# Designing a minibinder against a DUF5678 domain

A glutamate lies near the start of one helix of our target, a DUF5678 domain-containing protein from Chroococcales. Hydrophobic side chains and then arginines follow it, with a loop and a short strand alongside. We edit a 90-residue minibinder against this site. Nothing here is measured in a laboratory: structures and effects on binding are all computed predictions.

Target sequence: MESIEAQWNEEDPKIIQAAQRMLRVNKLTAEEEEKMKKIDLQRGKEEEYNFVTKQEYLFYKNLPELIKHYSGLYVWFEDEKVKDFDEDEVLLCGRVIRSDEVRARKVNAIYVNQVPTFN

Starting binder: MSRRRDGYYVVVIDLDELEEEAERRKYSKSIRKLIRRLKRGGRYMSEDELEELLMAIIDIYPDRLYRKDLLREFDVVVTANGRLFIFIDV

Structure prediction before any mutation:
Amino acid sequence: MESIEAQWNEEDPKIIQAAQRMLRVNKLTAEEEEKMKKIDLQRGKEEEYNFVTKQEYLFYKNLPELIKHYSGLYVWFEDEKVKDFDEDEVLLCGRVIRSDEVRARKVNAIYVNQVPTFN
Amino acid sequence: MSRRRDGYYVVVIDLDELEEEAERRKYSKSIRKLIRRLKRGGRYMSEDELEELLMAIIDIYPDRLYRKDLLREFDVVVTANGRLFIFIDV
Repeated sequence: MESIEAQWNEEDPKIIQAAQRMLRVNKLTAEEEEKMKKIDLQRGKEEEYNFVTKQEYLFYKNLPELIKHYSGLYVWFEDEKVKDFDEDEVLLCGRVIRSDEVRARKVNAIYVNQVPTFN
Repeated sequence: MSRRRDGYYVVVIDLDELEEEAERRKYSKSIRKLIRRLKRGGRYMSEDELEELLMAIIDIYPDRLYRKDLLREFDVVVTANGRLFIFIDV
């Protein structure tokens, strides 16, 4: 992993506006926002990567059980539980990213994968 | 591919295809490295990384994503199957 401690000193309104659209964050004072973005970004990258890597490991560890119940389906999988599923990846991802639970997270970390089929 | 849904518009990008197009068009090393990171499961993107990615998508797929779409509320999801979804409120 390359260094993620690049220095940012951007107060460009376009960047702030894009961040609000992407992260759906509430408006802060410009000074508070800038400091929090730098700290949260670095920690967020590490936490999200570790979270997703953990979920992928658990997904494959639990794959035999997942195949029994969800063969061929897309699943929102978290900590050994299927939180939602659908045969249509777009419909599933739309529900997941727009859910109150995910929108409330400080780090947007989700794991969605397709359960394989075996004949 | 882009599709309209109830309350949102969806843009779907295959990351393998995006990487190939970025390589063919000789995009910067930073954007090509980002695409590879997303494919490996590193789904977190900084504000600058997301902006650069979205601009590349607009350039490569001008019939799927437009600059005006970025003025609306949107969400981005990357899945383990190597697909990037952009959900744009309508």

In the starting model, binder F85 and F87 lie against the target helix around C93, while binder T79 and R83 engage the glutamate, E89. Edits always refer to the binder. Each mutant is made from, and compared with, the baseline, meaning the best design so far.

## K39→R and F74→V

With K39→R in a loop and F74→V in strand 4, the modelled interface deteriorates. Neither original residue touches the target consistently, and the mutant cannot be placed reliably. The contacts offer no explanation, and the baseline stays.

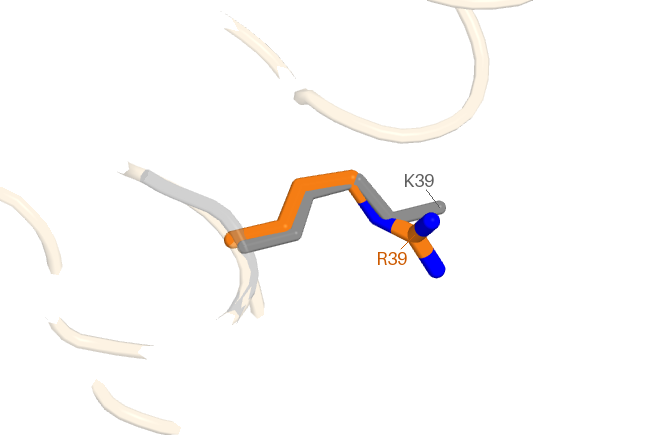
K39→R overlaid on the earlier pose, with the old side chain gray, the new one orange and no target residue (blue in these close-ups) near enough to draw. These views use one predicted model apiece and draw its polar contacts as dashes; only those that persist from model to model count as bonds in the text.

## L70→I and E73→L

L70→I in helix 4 and E73→L in the following loop are expected to reduce affinity greatly. Again, neither position has a stable contact to lose, and the mutant's placement is uncertain. An effect on the binder's own fold is possible but unproven.

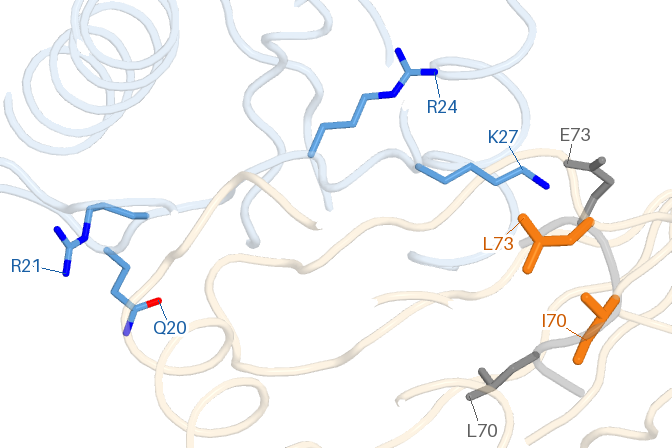
L70→I and E73→L, with target Q20, R21, R24 and K27.

## Y44→E and R83→E

Combining Y44→E in strand 3 with R83→E in strand 5 makes the modelled interface deteriorate. In the baseline, Y44 rests against target K45, and R83 forms a salt bridge with target E89. No dependable pose emerges, but an acid facing E89 would plausibly turn attraction into repulsion.

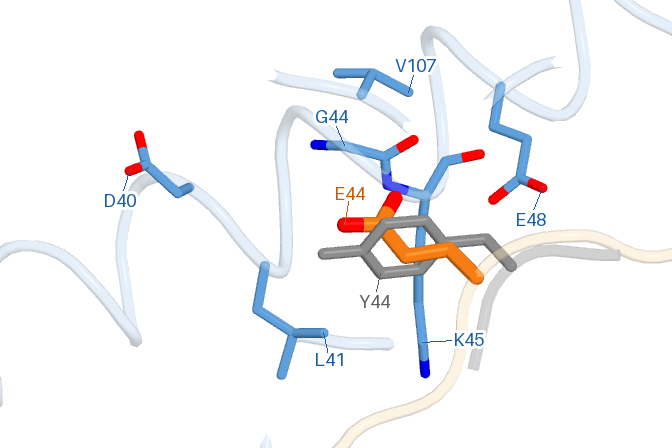
Y44→E overlaid on the earlier pose, near target K45 and E48.

## K33→R, F74→H and A80→F

Under K33→R (helix 2), F74→H (strand 4) and A80→F (a loop), the modelled interface deteriorates sharply. Only A80 has regular contacts, lying against target Y111 and N113 and hydrogen-bonding to V112, backbone to backbone. A rigid ring might disturb that approach, although the mutant's pose is too uncertain to tell.

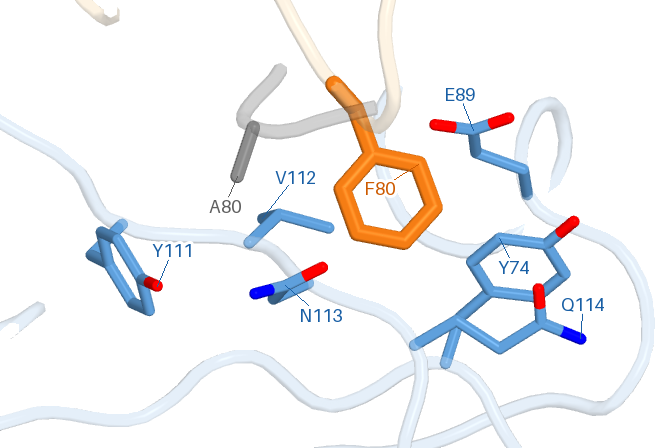
A80→F overlaid on the earlier pose, near target Y111, V112 and N113.

## Y8→F, V12→I and L70→R

Y8→F and V12→I in strand 2, with L70→R in helix 4, are expected to reduce affinity. Y8 leans on target R98, V12 grazes target V90, and L70 has no lasting partner. Without a trustworthy model of the mutant complex, the cause remains open.

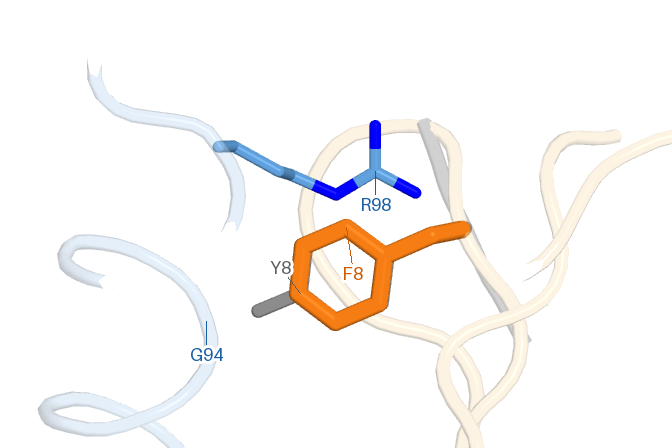
Y8→F overlaid on the earlier pose, beside target G94 and R98.

## E51→V and L70→M

The edits E51→V in helix 3 and L70→M in helix 4 are expected to reduce affinity. Neither original side chain engages the target steadily, and the mutant finds no convincing pose, so contacts cannot account for the decline. The starting binder remains the baseline.

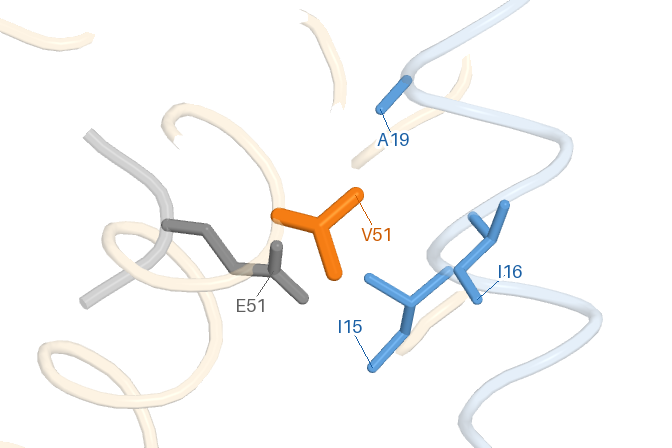
E51→V, with target I15, I16 and A19.

## R5→V and R40→P

With R5→V in strand 1 and R40→P in a loop, the modelled interface improves. Position 5 trades a salt bridge to target D88 and packing against L91 for light contact with V90 and L91. P40 brushes target V52, where the arginine had no regular partner.

As the binder shifts, its N81 gains a hydrogen bond to target E89, and its R43 loses packing against target V52. Proline restricts the backbone, so a stiffer loop may help, but the edits cannot be separated. Both enter the baseline.

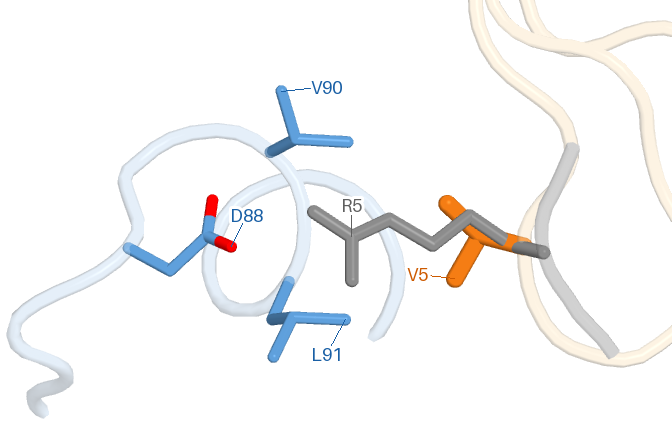
R5→V, beside target D88, V90 and L91.

## R43→L, M45→R and A80→Q

R43→L and M45→R in strand 3, together with the loop edit A80→Q, are expected to enhance affinity. Binder R43 only skimmed target N108 and I110, whereas L43 nestles against N108 and shares a backbone hydrogen bond with it. Binder R45, unlike the methionine, finds a steady partner in the backbone of target V102, though it nears the like-charged R103. Q80 keeps the packing against target Y111 and N113 but loses the backbone bond to V112.

The pose moves. Binder G41 now pairs its backbone with target I110, the backbone of binder D6 bonds to target R98, and binder T79 packs against target E89 while N81 loses its hydrogen bond there. The new pairing along strand 3 plausibly drives the gain, and all three edits are carried forward.

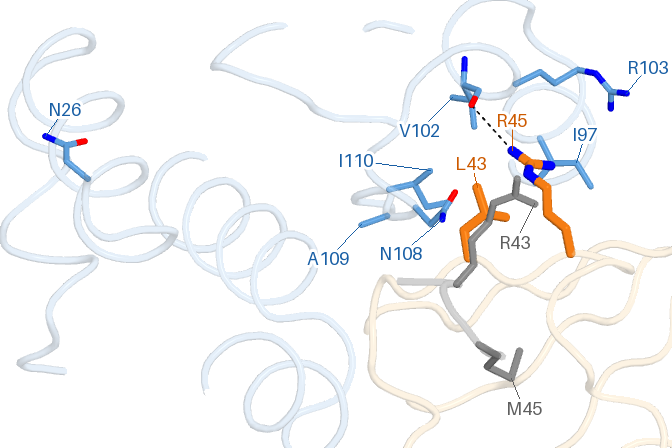
R43→L and M45→R, with target V102, R103, N108 and I110.

## R3→I, G41→Y and L43→Y

The modelled interface deteriorates greatly with R3→I in strand 1 and G41→Y and L43→Y in strand 3. I3 retains contact with target V90 but cannot make the salt bridge to D88. In a shifted pose, Y41 meets target Y49 and Y43 just reaches target K45. The backbone bonds to target I110 and N108 disappear, suggesting that the rings displace the strand.

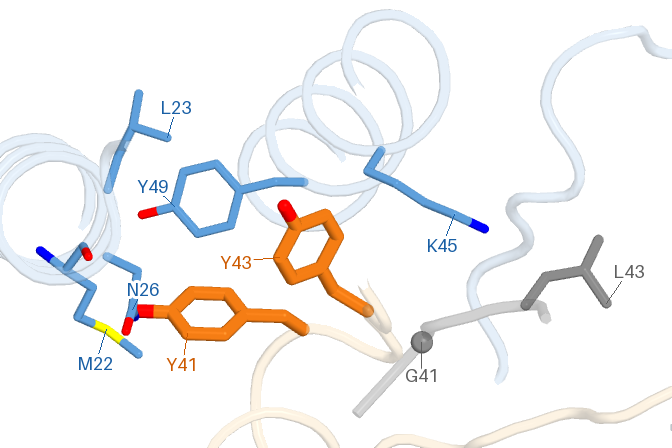
G41→Y and L43→Y, with the old binder overlaid on the new pose, near target K45 and Y49.

## T79→K and Q80→F

T79→K in strand 4 and Q80→F in the adjoining loop are expected to reduce affinity substantially. K79 replaces threonine's hydrogen bond to target E89 with a salt bridge, touches C93 and bonds to the V112 backbone. F80 keeps target Y111 but exchanges N113 for E56 and V112. These contacts look attractive and do not explain the loss, though the larger side chains may force the accompanying shift in pose.

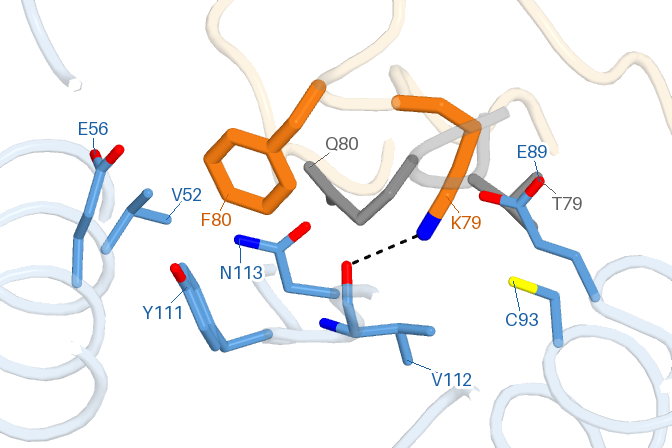
T79→K and Q80→F, among target E56, E89, C93, Y111 and V112.

## R3→F, R37→Y and V77→W

R3→F (strand 1), R37→Y (helix 2) and V77→W (strand 4) make the modelled interface deteriorate. W77 extends beyond valine's partner, target I110, to C93, V96, I97 and V112, and Y37 gains contact with target M36. However, F3 keeps only target V90, forfeiting the D88 salt bridge. The repositioned binder also loses the bond from its D6 to target R98 and the packing of its V10 on target V90. The added hydrophobic contact apparently fails to compensate.

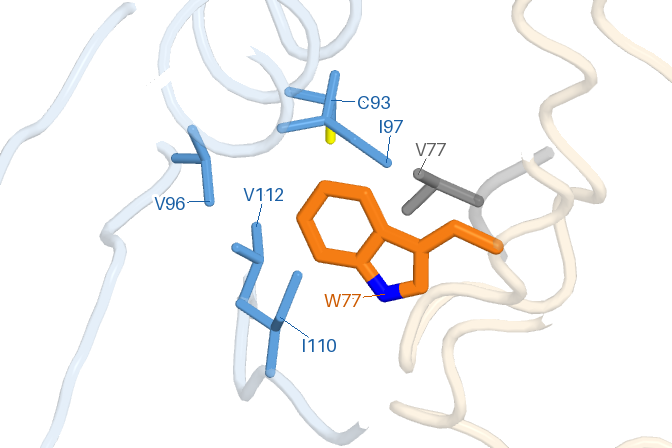
V77→W, among target C93, V96, I97, I110 and V112.

## Y8→E and G41→V

Y8→E in strand 2 and G41→V in strand 3 are expected to reduce affinity. E8 forms a salt bridge with target R98 in place of tyrosine's hydrogen bond and packing. V41 loses the backbone bond to target I110 and merely brushes V52. As the pose changes, binder R37 gains target M36 and D40, but binder D6 and V77 lose target R98 and I110, respectively. Close backbone pairing may leave little room for a side chain at 41.

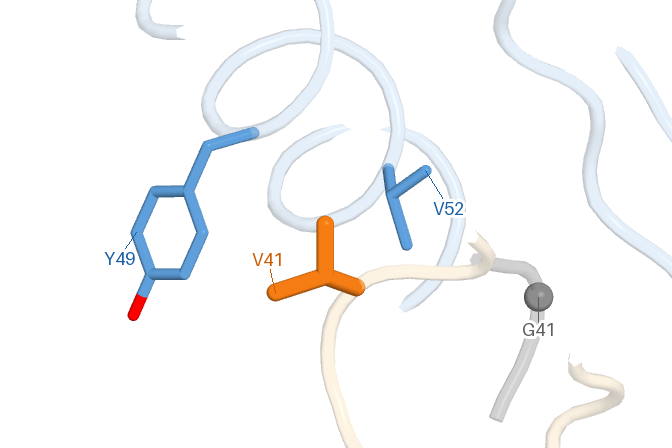
G41→V, with the old binder overlaid on the new pose, near target Y49 and V52.

## G42→A and L43→D

When strand 3 carries G42→A and L43→D, the modelled interface deteriorates. Position 42 swaps faint contact with target N108 for faint contact with E48 and V52. D43 still lies against target N108 but lacks the backbone bond. Binder G41 and D6 also lose their bonds to target I110 and R98 as the pose moves, so disrupted pairing is a likely contributor.

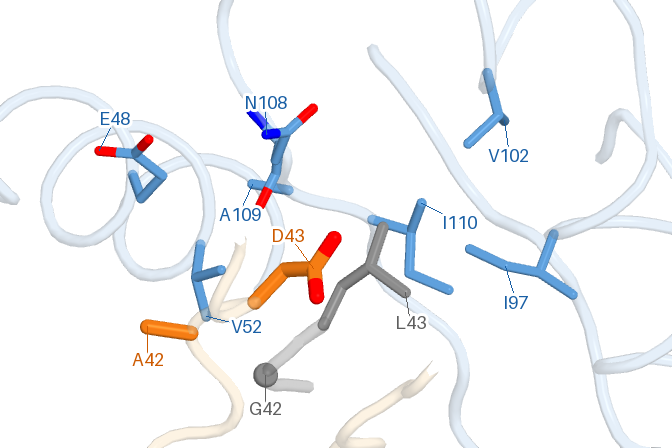
G42→A and L43→D, with target E48, V52, N108 and I110.

## L43→E, V77→L and F87→M

L43→E, V77→L and F87→M, in strands 3, 4 and 5, are expected to reduce affinity severely. The original residues cover target N108, I110 and the C93, G94 and I97 patch, respectively. The mutant has no reliable placement. Glycine leaves a flat spot on that target helix, which may suit a ring better than a flexible methionine, but no single edit can be blamed.

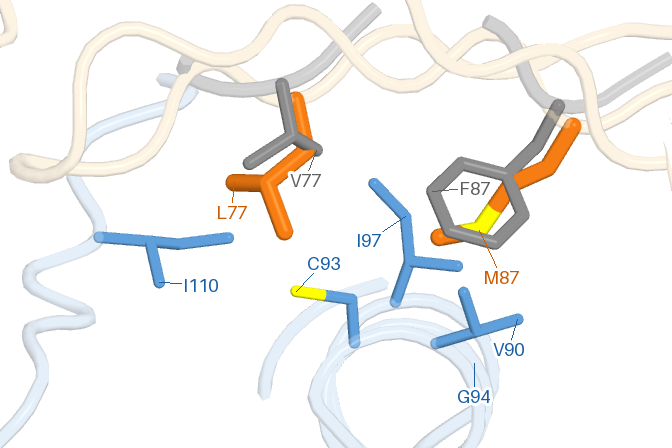
V77→L and F87→M, beside target C93, G94, I97 and I110.

## Y8→R and T79→M

With Y8→R in strand 2 and T79→M in strand 4, the modelled interface deteriorates markedly. R8 still touches target R98, but loses the hydrogen bond and brings positive charge near R98 and R103. M79 spreads across target Y74, E89, C93, V112 and N113, yet has no hydroxyl to offer E89. The shifted binder gains a salt bridge from its E47 to target K45 while its G41 and L43 lose their backbone bonds. Repulsion and bulk could both contribute.

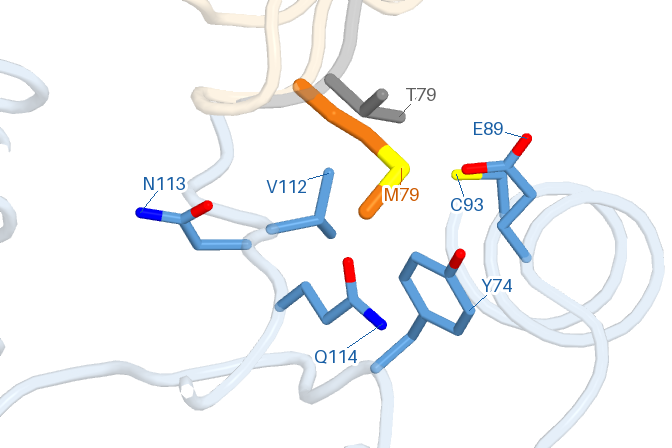
T79→M, among target Y74, E89, C93, V112 and N113.

## G41→D and Q80→H

G41→D in strand 3 and the loop edit Q80→H are expected to reduce affinity greatly. D41 gives up backbone pairing with target I110 for a salt bridge to target R43, close to the like-charged D40. H80 keeps target Y111, swaps N113 for V52 and recovers the V112 backbone bond. Binder L43 slides from target N108 to K45 and E48. Once again, replacing G41 coincides with loss of the strand pairing.

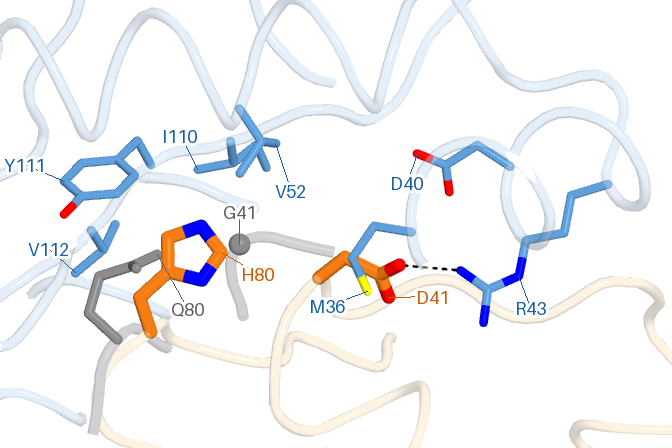
G41→D and Q80→H, with target D40, R43, V52, Y111 and V112.

## T79→K and F85→S

The modelled interface deteriorates steeply under T79→K in strand 4 and F85→S in strand 5. K79 touches target E89, C93 and V112 without replacing threonine's hydrogen bond. F85 covered target E89 and V90, whereas the small serine hardly reaches E89. In the altered pose, binder F87 gains target V90 and binder R37 gains target M36, apparently too little to offset these losses.

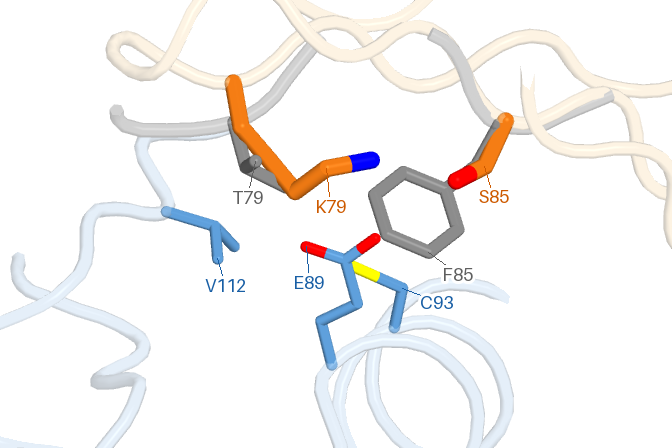
T79→K and F85→S, with the old binder overlaid on the new pose, near target E89, C93 and V112.

## I35→V and N81→T

With I35→V in helix 2 and N81→T in a loop, the modelled interface improves greatly. Position 35 has no stable target contact before or after. N81 only grazed target Y74, E89 and N113, whereas T81 packs against them and hydrogen-bonds to E89. Threonine's hydroxyl and methyl group seem well matched to this mixed surface, although an indirect contribution from V35 cannot be excluded. Both edits are kept.

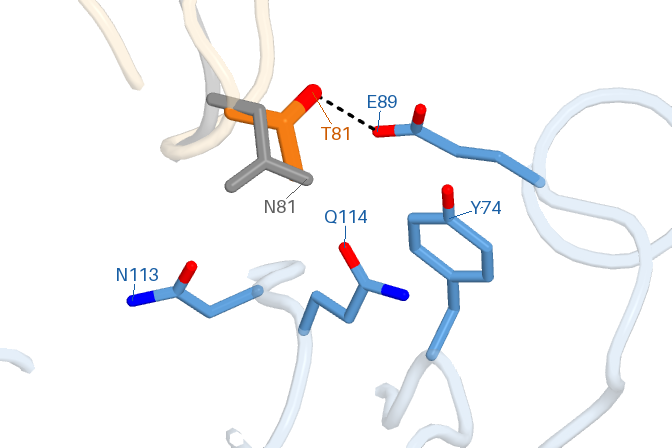
N81→T, with the old binder overlaid on the new pose, near target Y74, E89 and N113.

## What this target wants from a binder

The best design carries R5→V, I35→V, R40→P, R43→L, M45→R, A80→Q and N81→T. Its interface is confidently modelled, and its expected affinity is far higher than that of the starting binder.

Final binder: MSRRVDGYYVVVIDLDELEEEAERRKYSKSIRKLVRRLKPGGLYRSEDELEELLMAIIDIYPDRLYRKDLLREFDVVVTQTGRLFIFIDV

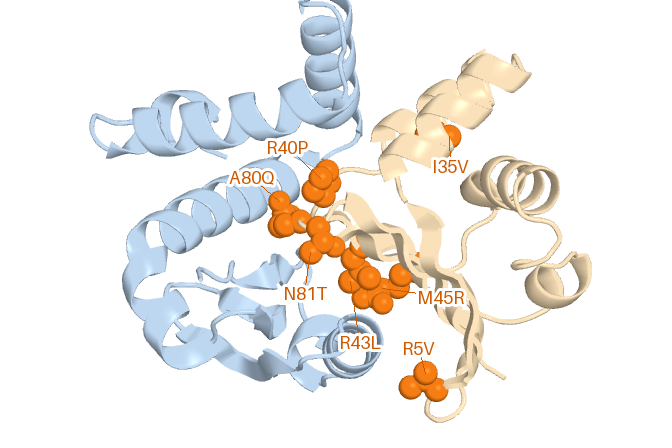
The final complex, with the target pale blue, the binder pale orange and side chains that differ from the start as orange spheres.

Because edits came in groups, individual preferences are inferences. Around target E89, the predictions favor compact hydrogen-bond donors, binder T79 and T81, supported by the positive charge of binder R83. Next to them, binder Q80 lies along target Y111 to N113 and, in this model, has the backbone bond to V112.

On the target helix from V90 to I97, the predictions favor hydrophobic cover: rings at binder F85 and F87, and small side chains at V5, V10 and V77. Charges match at the edges, with binder R3 opposite target D88 and binder D6, flanked by Y8, opposite target R98. Binder G41 and L43 supply backbone pairing with target I110 and N108.

The predictions argue against side chains at binder position 41, acids or rings at 43, long residues at 79, rings at 80, and like charges facing target E89 or R98. Extra contacts appear to be a poor trade when they cost these backbone bonds and close polar pairings.